Scientist: An aspartate in a loop marks this site on the target, a TF-B3 domain-containing protein from Malvoideae.

The target sequence is: MHMQSSESEPVMKELFSKILTATDVRVRFSFPTATMREHFKLLEGSQSLDFQVRDKYSKVWTFRLYTRKNDGHPKPVLTKGWLDFVKRMGLKVGDKVIFVVHGNHNDHLGILVKRNIKLLGSEHWADL

The starting nanobody, numbered sequentially rather than by an antibody scheme, is: EVQLVESGGGVVQPGRSLRLSCAASGFPISFNVMHWVRQAPGKGLEWIGNIRILGTTNYNPSLKSLVTISRDDSTNTLYLQMNSLRAEDTAIYYCAKSDPSSRNLGSIDGIAYWGKGTLVTVSS

A model of the two together, with the target as the first chain:
């Protein structure tokens, strides 16, 4: 029992989730400012940064996180790579996107997508 | 555009401590598995340890009591603190980044990018 450590735990930690808006699907993904401040501190002060995520099929996507430098009100967005992901996955307004960190032996940033469906009078989030 | 630049090496007396730095550019270290690896003269590569995406560290068991890996996400800088240095710690020390698509993130086999290295010589 003493041999188990934090690096051996099968952990999936959600960084954030978001319901896609029309702008997210058609133009650019509005990225949560709190997540940028906590996990993408290098962007404080207005630059772009490319990062990789894996989808559920282990395909690696490169996204560009961008924010303009401004006083007190950063509005970070995903630009490069995002609309290709939307097209490939067939994402629509109202779909849920979840950014996660997989903390098992193969640490990586992941992206999950889900669609709300009604089944037998109940709403359920189905994996895309 | 990935660049890793180590610094802080030099000649140090046995028993002393030394902190190495690695300035990273082109990617956020906070979302990559980062490693320190060393190579002593005439020897193969020796993995020192890594720091994982959420900040958890793993160390070579033979070095665990002597080293600490940390990072500063706001400056995109990785650190290696080494204590109680011995002559056998003389080596070139490398900062390294795993390939995000690799399945071997905890080993040298999963490393895609290497710095130039910084030489540490432990000598009286």
């Amino acid at each position: 029992m003493h041999m188990q450590s934090s690096e051996s735990e099968p952990v999936m930690k959600e960084l954030f989730s978001k319901i896609l808006t029309a702008t997210d699907v058609r133009v650019r993904f509005s990225f949560p400012t709190a997540t940028m401040r906590e996990h993408f501190k290098l962007l404080e002060g207005s630059q772009s940064l490319d990062f990789q995520v894996r989808d559920k099929y282990s395909k690696v996507w490169t996204f560009r996180l961008y924010t303009r430098k401004n006083d007190g009100h950063p509005k970070p967005v995903l630009t490069k790579g995002w609309l290709d992901f939307v097209k490939r996955m067939g994402l629509k307004v109202g779909d849920k996107v979840i950014f996660v960190v997989h903390g098992n032996h193969n640490d990586h940033l992941g992206i999950l997508v889900k669609r709300n469906i009604k089944l037998l009078g109940s709403e359920h989030w189905a994996d895309l | 555009e990935v660049q890793l630049v180590e610094s802080g090496g030099g000649v140090v007396q046995p028993g002393r401590s030394l902190r190495l730095s690695c300035a990273a550019s082109g990617f956020p270290i906070s979302f990559n598995v980062m490693h320190w690896v060393r190579q002593a003269p005439g020897k193969g590569l020796e993995w020192i340890g890594n720091i994982r995406i959420l900040g958890t560290t793993n160390y070579n068991p033979s070095l665990k009591s002597l080293v600490t890996i940390s990072r500063d996400d706001s400056t995109n800088t990785l650190y290696l603190q080494m204590n109680s240095l011995r002559a056998e710690d003389t080596a070139i020390y490398y900062c390294a980044k795993s390939d995000p698509s690799s399945r071997n993130l905890g080993s040298i086999d999963g490393i895609a990018y290497w710095g130039k290295g910084t030489l540490v010589t432990v000598s009286s």

How do they meet?

Colleague: That aspartate, target D107, forms a salt bridge with binder R52 and touches binder I53 and L105. Binder F31 rests on a largely hydrophobic patch that includes target F40, V101 and L109. All structures and outcomes here are model predictions, so experiments might show something different.

Scientist: Call the best design so far the parent sequence. Should the S102T variant bind worse than its parent?

Colleague: No, it is predicted to bind about the same. This CDR3 position loses its backbone hydrogen bond to target R54, while binder S74 gains contact with target K41, perhaps compensating. The parent stays.

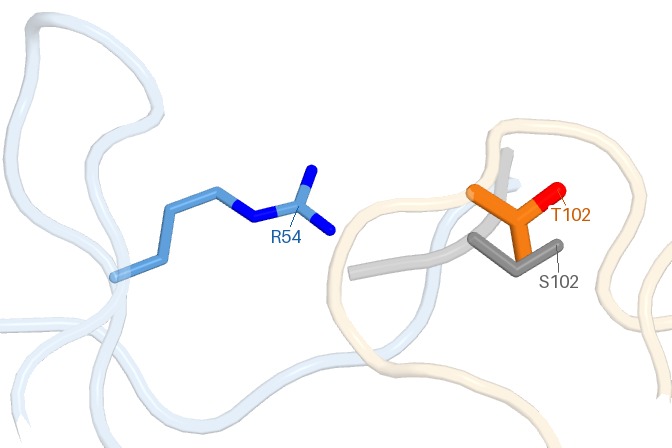
S102T is shown beside target R54, with the old side chain gray, the new one orange and target residues blue. Here and below, any dashes link polar atoms that lie close in one sampled model; the text counts only contacts that most of the models share.

Scientist: What's the likely effect of I53E+L105V?

Colleague: A large predicted loss, so both are dropped. In the parent, CDR2's I53 nestles against target V101, D107 and H108, and CDR3's L105 against target N106 and D107. The variant has no reliable pose. Glutamate beside an aspartate could be repelled, but neither mutation is isolated.

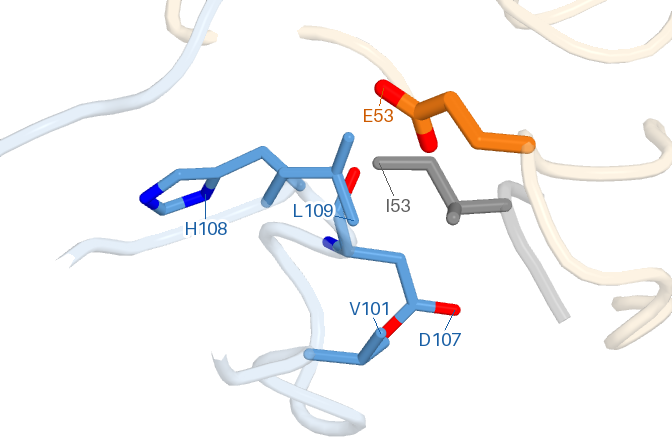
I53E is shown with target V101, D107, H108 and L109.

Scientist: Is P28L+I53Q a stronger binder than the parent, or a weaker one?

Colleague: Much weaker, by prediction, and it is discarded. CDR1's P28 lies against target L49 and F51, but the variant cannot be placed confidently. Both replacements of binder I53 are polar, suggesting that this position needs hydrophobic character, though each comes with another mutation.

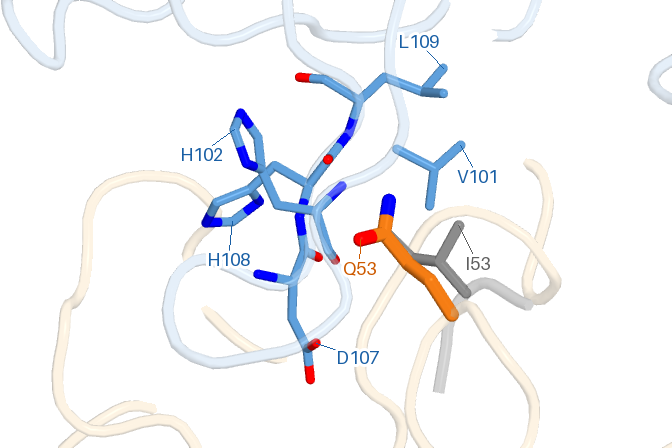
I53Q is shown with target V101, H102, D107, H108 and L109.

Scientist: Would you class T56S as affinity-enhancing, affinity-reducing or neutral?

Colleague: Neutral, as modelled. Neither side chain at this CDR2 position touches the target steadily, so the missing methyl group probably matters little here. Threonine stays.

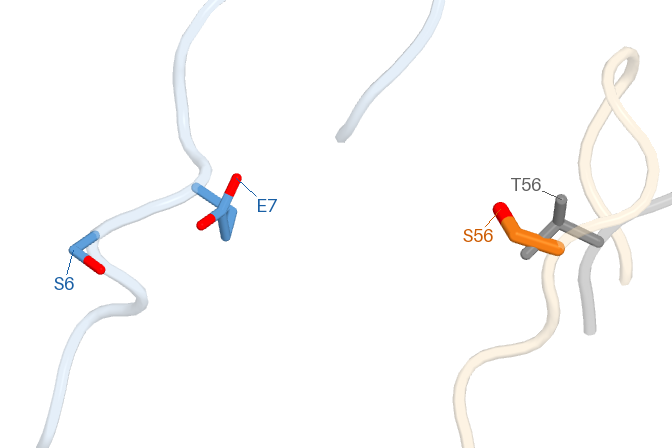
T56S is shown with target S6 and E7.

Scientist: Tighter or looser binding after R52H+L54F?

Colleague: Looser is the prediction, so the parent stands. In CDR2, R52 supplements its salt bridge with hydrogen bonds to the backbone of target G103 and N104, while L54 touches target V101. The variant's pose is uncertain. Histidine is shorter and mostly uncharged, and phenylalanine is bulkier; either could be responsible.

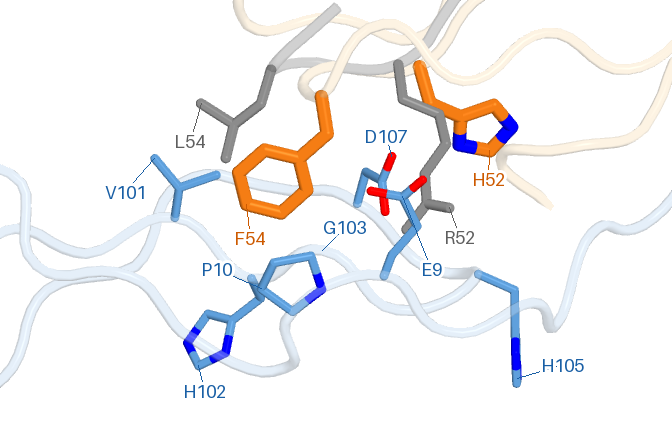
R52H+L54F is shown with target residues including E9, V101, G103 and D107.

Scientist: Can P28L+P100A be regarded as beneficial?

Colleague: Yes, it is predicted to help, and becomes the parent sequence. Binder L28 keeps contact with target L49 but not F51. In CDR3, A100 keeps the backbone hydrogen bond to target R54 but loses proline's contact with target Q52. The binder shifts, its F31 leaving target L15 and H39 for F51. Removing prolines may let the loops settle better, though neither mutation can claim the credit alone.

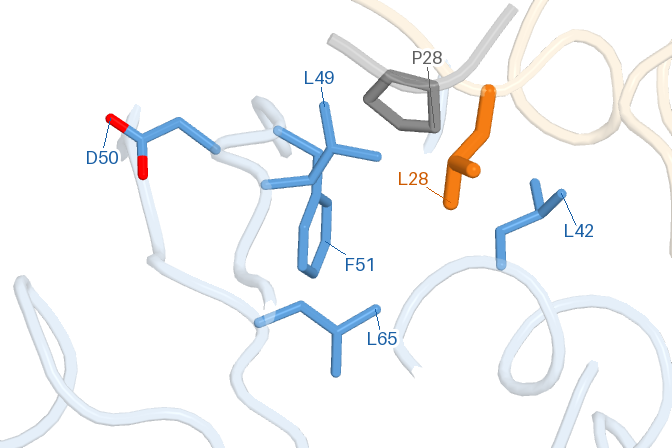
P28L is shown with target L42, L49, D50, F51 and L65.

Scientist: Should N58Q+G106M bind worse than this new parent?

Colleague: No, expect about the same. CDR2's N58 hydrogen-bonds to target S5 and glutamine does not, suggesting that the bond contributes little. CDR3 position 106 makes no lasting contact either way. Neither mutation is kept.

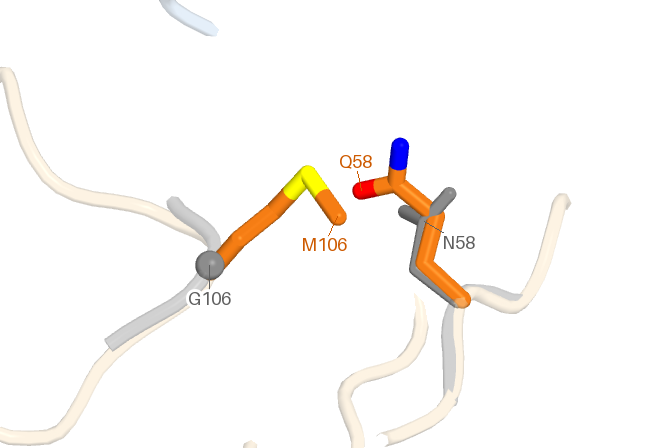
N58Q+G106M is shown with the old binder laid onto the new pose.

Scientist: What is G106H likely to do?

Colleague: No real change is predicted. Histidine, like glycine, finds no steady partner on the target, and the parent remains.

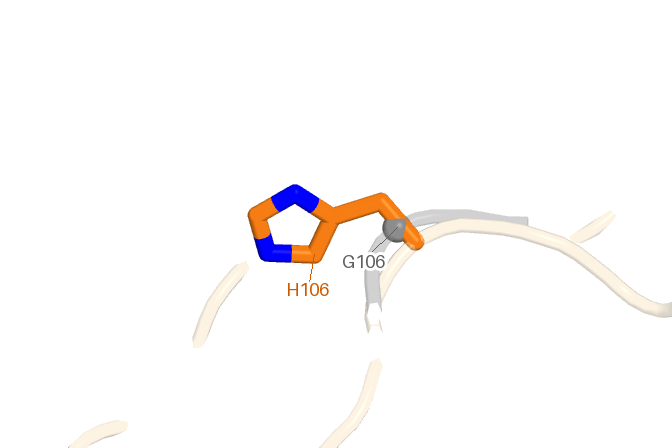
G106H is shown with the old binder superimposed on the new pose.

Scientist: Which describes S30R+R52N better, stronger or weaker?

Colleague: Weaker, as computed, so it is set aside. CDR1's R30 hydrogen-bonds to target H39, as serine does. Binder N52 hydrogen-bonds to target D107 but lacks the salt bridge and the bond to target G103. The pose shifts, and binder L54 leaves target K13 and V101. Losing arginine's charge and reach could explain both variants at position 52, although neither isolates it.

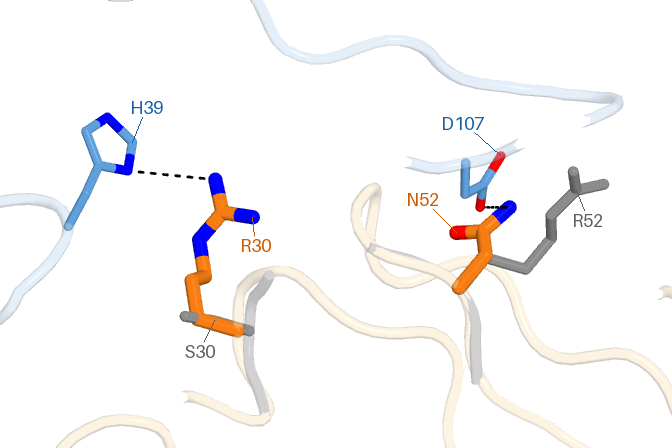
S30R+R52N is shown with target H39 and D107, the old binder laid onto the new pose.

Scientist: How would you classify G106I for affinity?

Colleague: Predicted neutral, and glycine stays. Isoleucine also fails to engage the target, so this position appears to lie outside the interface.

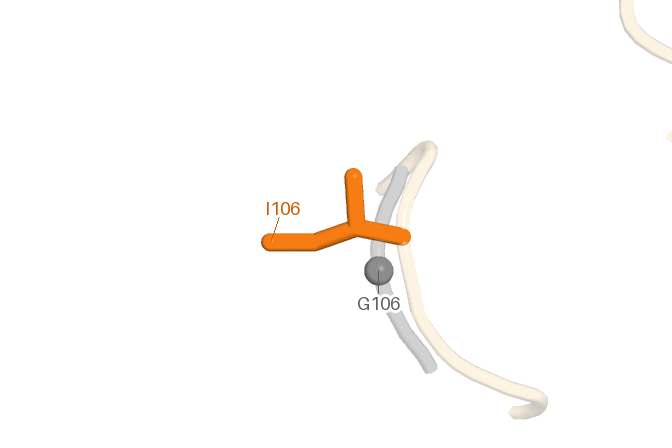
G106I is shown with the old binder overlaid on the new pose.

Scientist: Tighter or looser after L28N?

Colleague: Looser, by prediction, so leucine is retained. It rests against target L49, whereas the asparagine variant has no dependable pose. A polar amide probably suits that hydrophobic surface poorly.

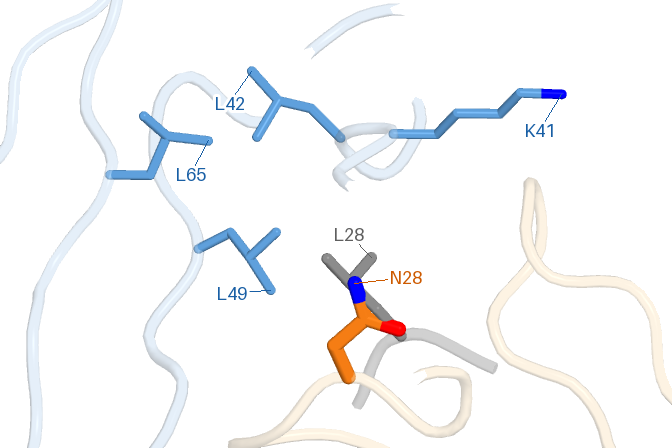
L28N is shown with target K41, L42, L49 and L65.

Scientist: Is A100S+S101Y beneficial for engaging the target?

Colleague: Yes, modelled binding improves, and both are carried forward. As the pose shifts, binder S100 keeps the backbone bond to target R54, adds a hydrogen bond to the backbone of target D107 and touches target H108. Where binder S101 only grazes the target, Y101 lies against target Q52, V53 and H108 and hydrogen-bonds to the backbone of target Q52 and L109. Both the new ring and the added bonds plausibly contribute.

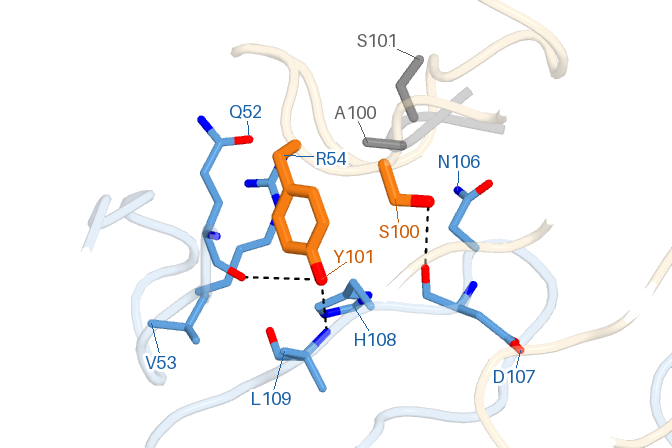
A100S+S101Y is shown with target Q52, V53, R54, N106, D107, H108 and L109.

Scientist: Should I108P bind worse than that parent?

Colleague: No, it is expected to bind better, and joins the parent sequence. CDR3's I108 only brushes target N106, and proline has no steady contact, so direct contacts don't explain the gain. The pose shifts: binder Y101 gains packing against target R54, while binder S102 and L105 lose their hold on it. Proline may favor a useful loop shape.

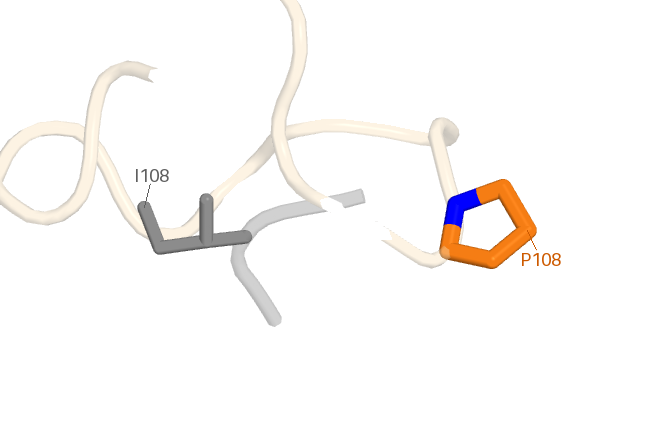
I108P is shown with the old binder laid onto the new pose.

Scientist: What's the likely effect of D99N+R103A?

Colleague: A large loss in computed binding, so neither is kept. In CDR3, D99 skims target Q52 and asparagine has no steady contact, while position 103 remains peripheral. Yet the binder moves, its S100 losing hydrogen bonds to target N106 and D107, and its F31 leaving target F51. The damage looks indirect.

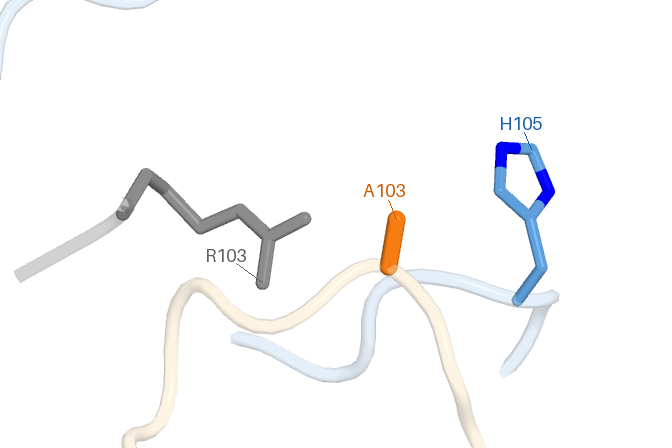
R103A is shown near target H105, with the old binder overlaid on the new pose.

Scientist: Does D99Q alone make a stronger binder or a weaker one?

Colleague: A far weaker one, as predicted, so aspartate stays. Glutamine makes no stable contact, and neighboring S100 loses its hydrogen bonds to target R54, N106 and D107. Both variants lacking D99 disturb S100, suggesting that the aspartate helps organize CDR3.

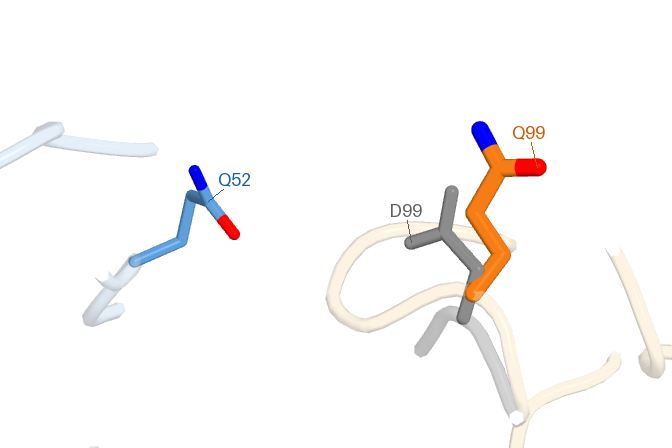
D99Q is shown beside target Q52.

Scientist: Is Y101K affinity-enhancing, affinity-reducing or neutral?

Colleague: Strongly affinity-reducing in the prediction, so tyrosine stays. Of its extensive contacts, lysine retains only target V60. The pose shifts, and binder S100 trades its bonds to target N106 and D107 for one to Q52. A flexible, charged chain apparently cannot replace the ring and hydroxyl.

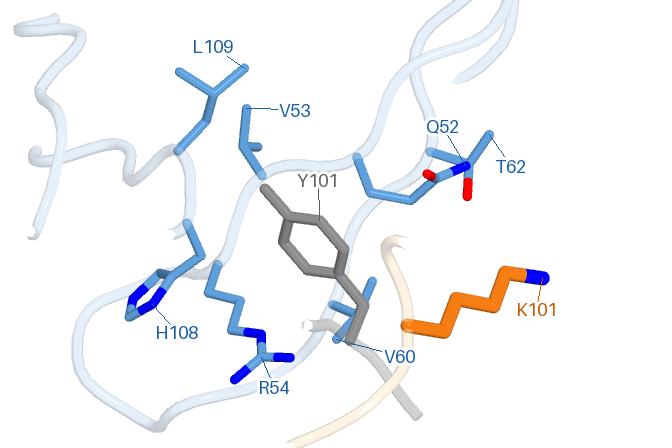
Y101K is shown with target residues including Q52, V53, R54, V60, H108 and L109.

Scientist: Which design is best overall?

Colleague: The one carrying P28L+P100S+S101Y+I108P. It is predicted to bind far better than the start, with a confidently modelled interface.

Its sequence is: EVQLVESGGGVVQPGRSLRLSCAASGFLISFNVMHWVRQAPGKGLEWIGNIRILGTTNYNPSLKSLVTISRDDSTNTLYLQMNSLRAEDTAIYYCAKSDSYSRNLGSPDGIAYWGKGTLVTVSS

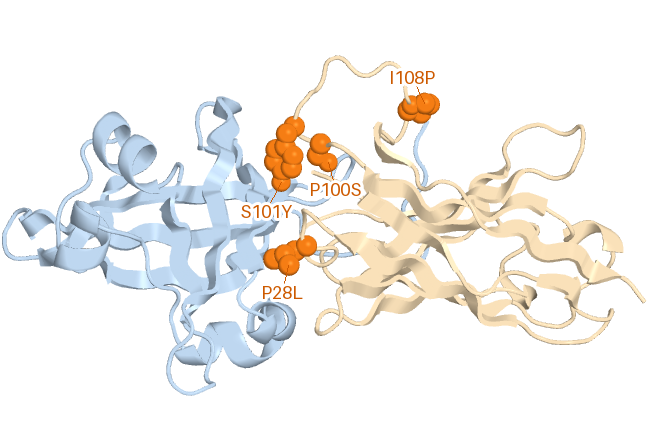
The final complex is shown with the target pale blue, the binder pale orange and side chains that differ from the start as orange spheres.

Scientist: What does this target want from a binder?

Colleague: The predictions favor hydrophobic CDR1 residues, L28 and F31, against target F40, L49, F51 and L109. In CDR2 they favor R52, forming salt bridges with target E9 and D107, and nonpolar I53 and L54 against target V101, though that evidence comes from paired mutations. In CDR3 they favor a small hydrogen-bonding S100 and an aromatic Y101 between target Q52 to R54 and H108, with D99 and P108 probably shaping the loop. Changes at binder positions 56, 58, 102 and 106 offer little in the parents where they appear. Avoid polar side chains at binder positions 28 and 53, and avoid giving up R52, D99 or Y101.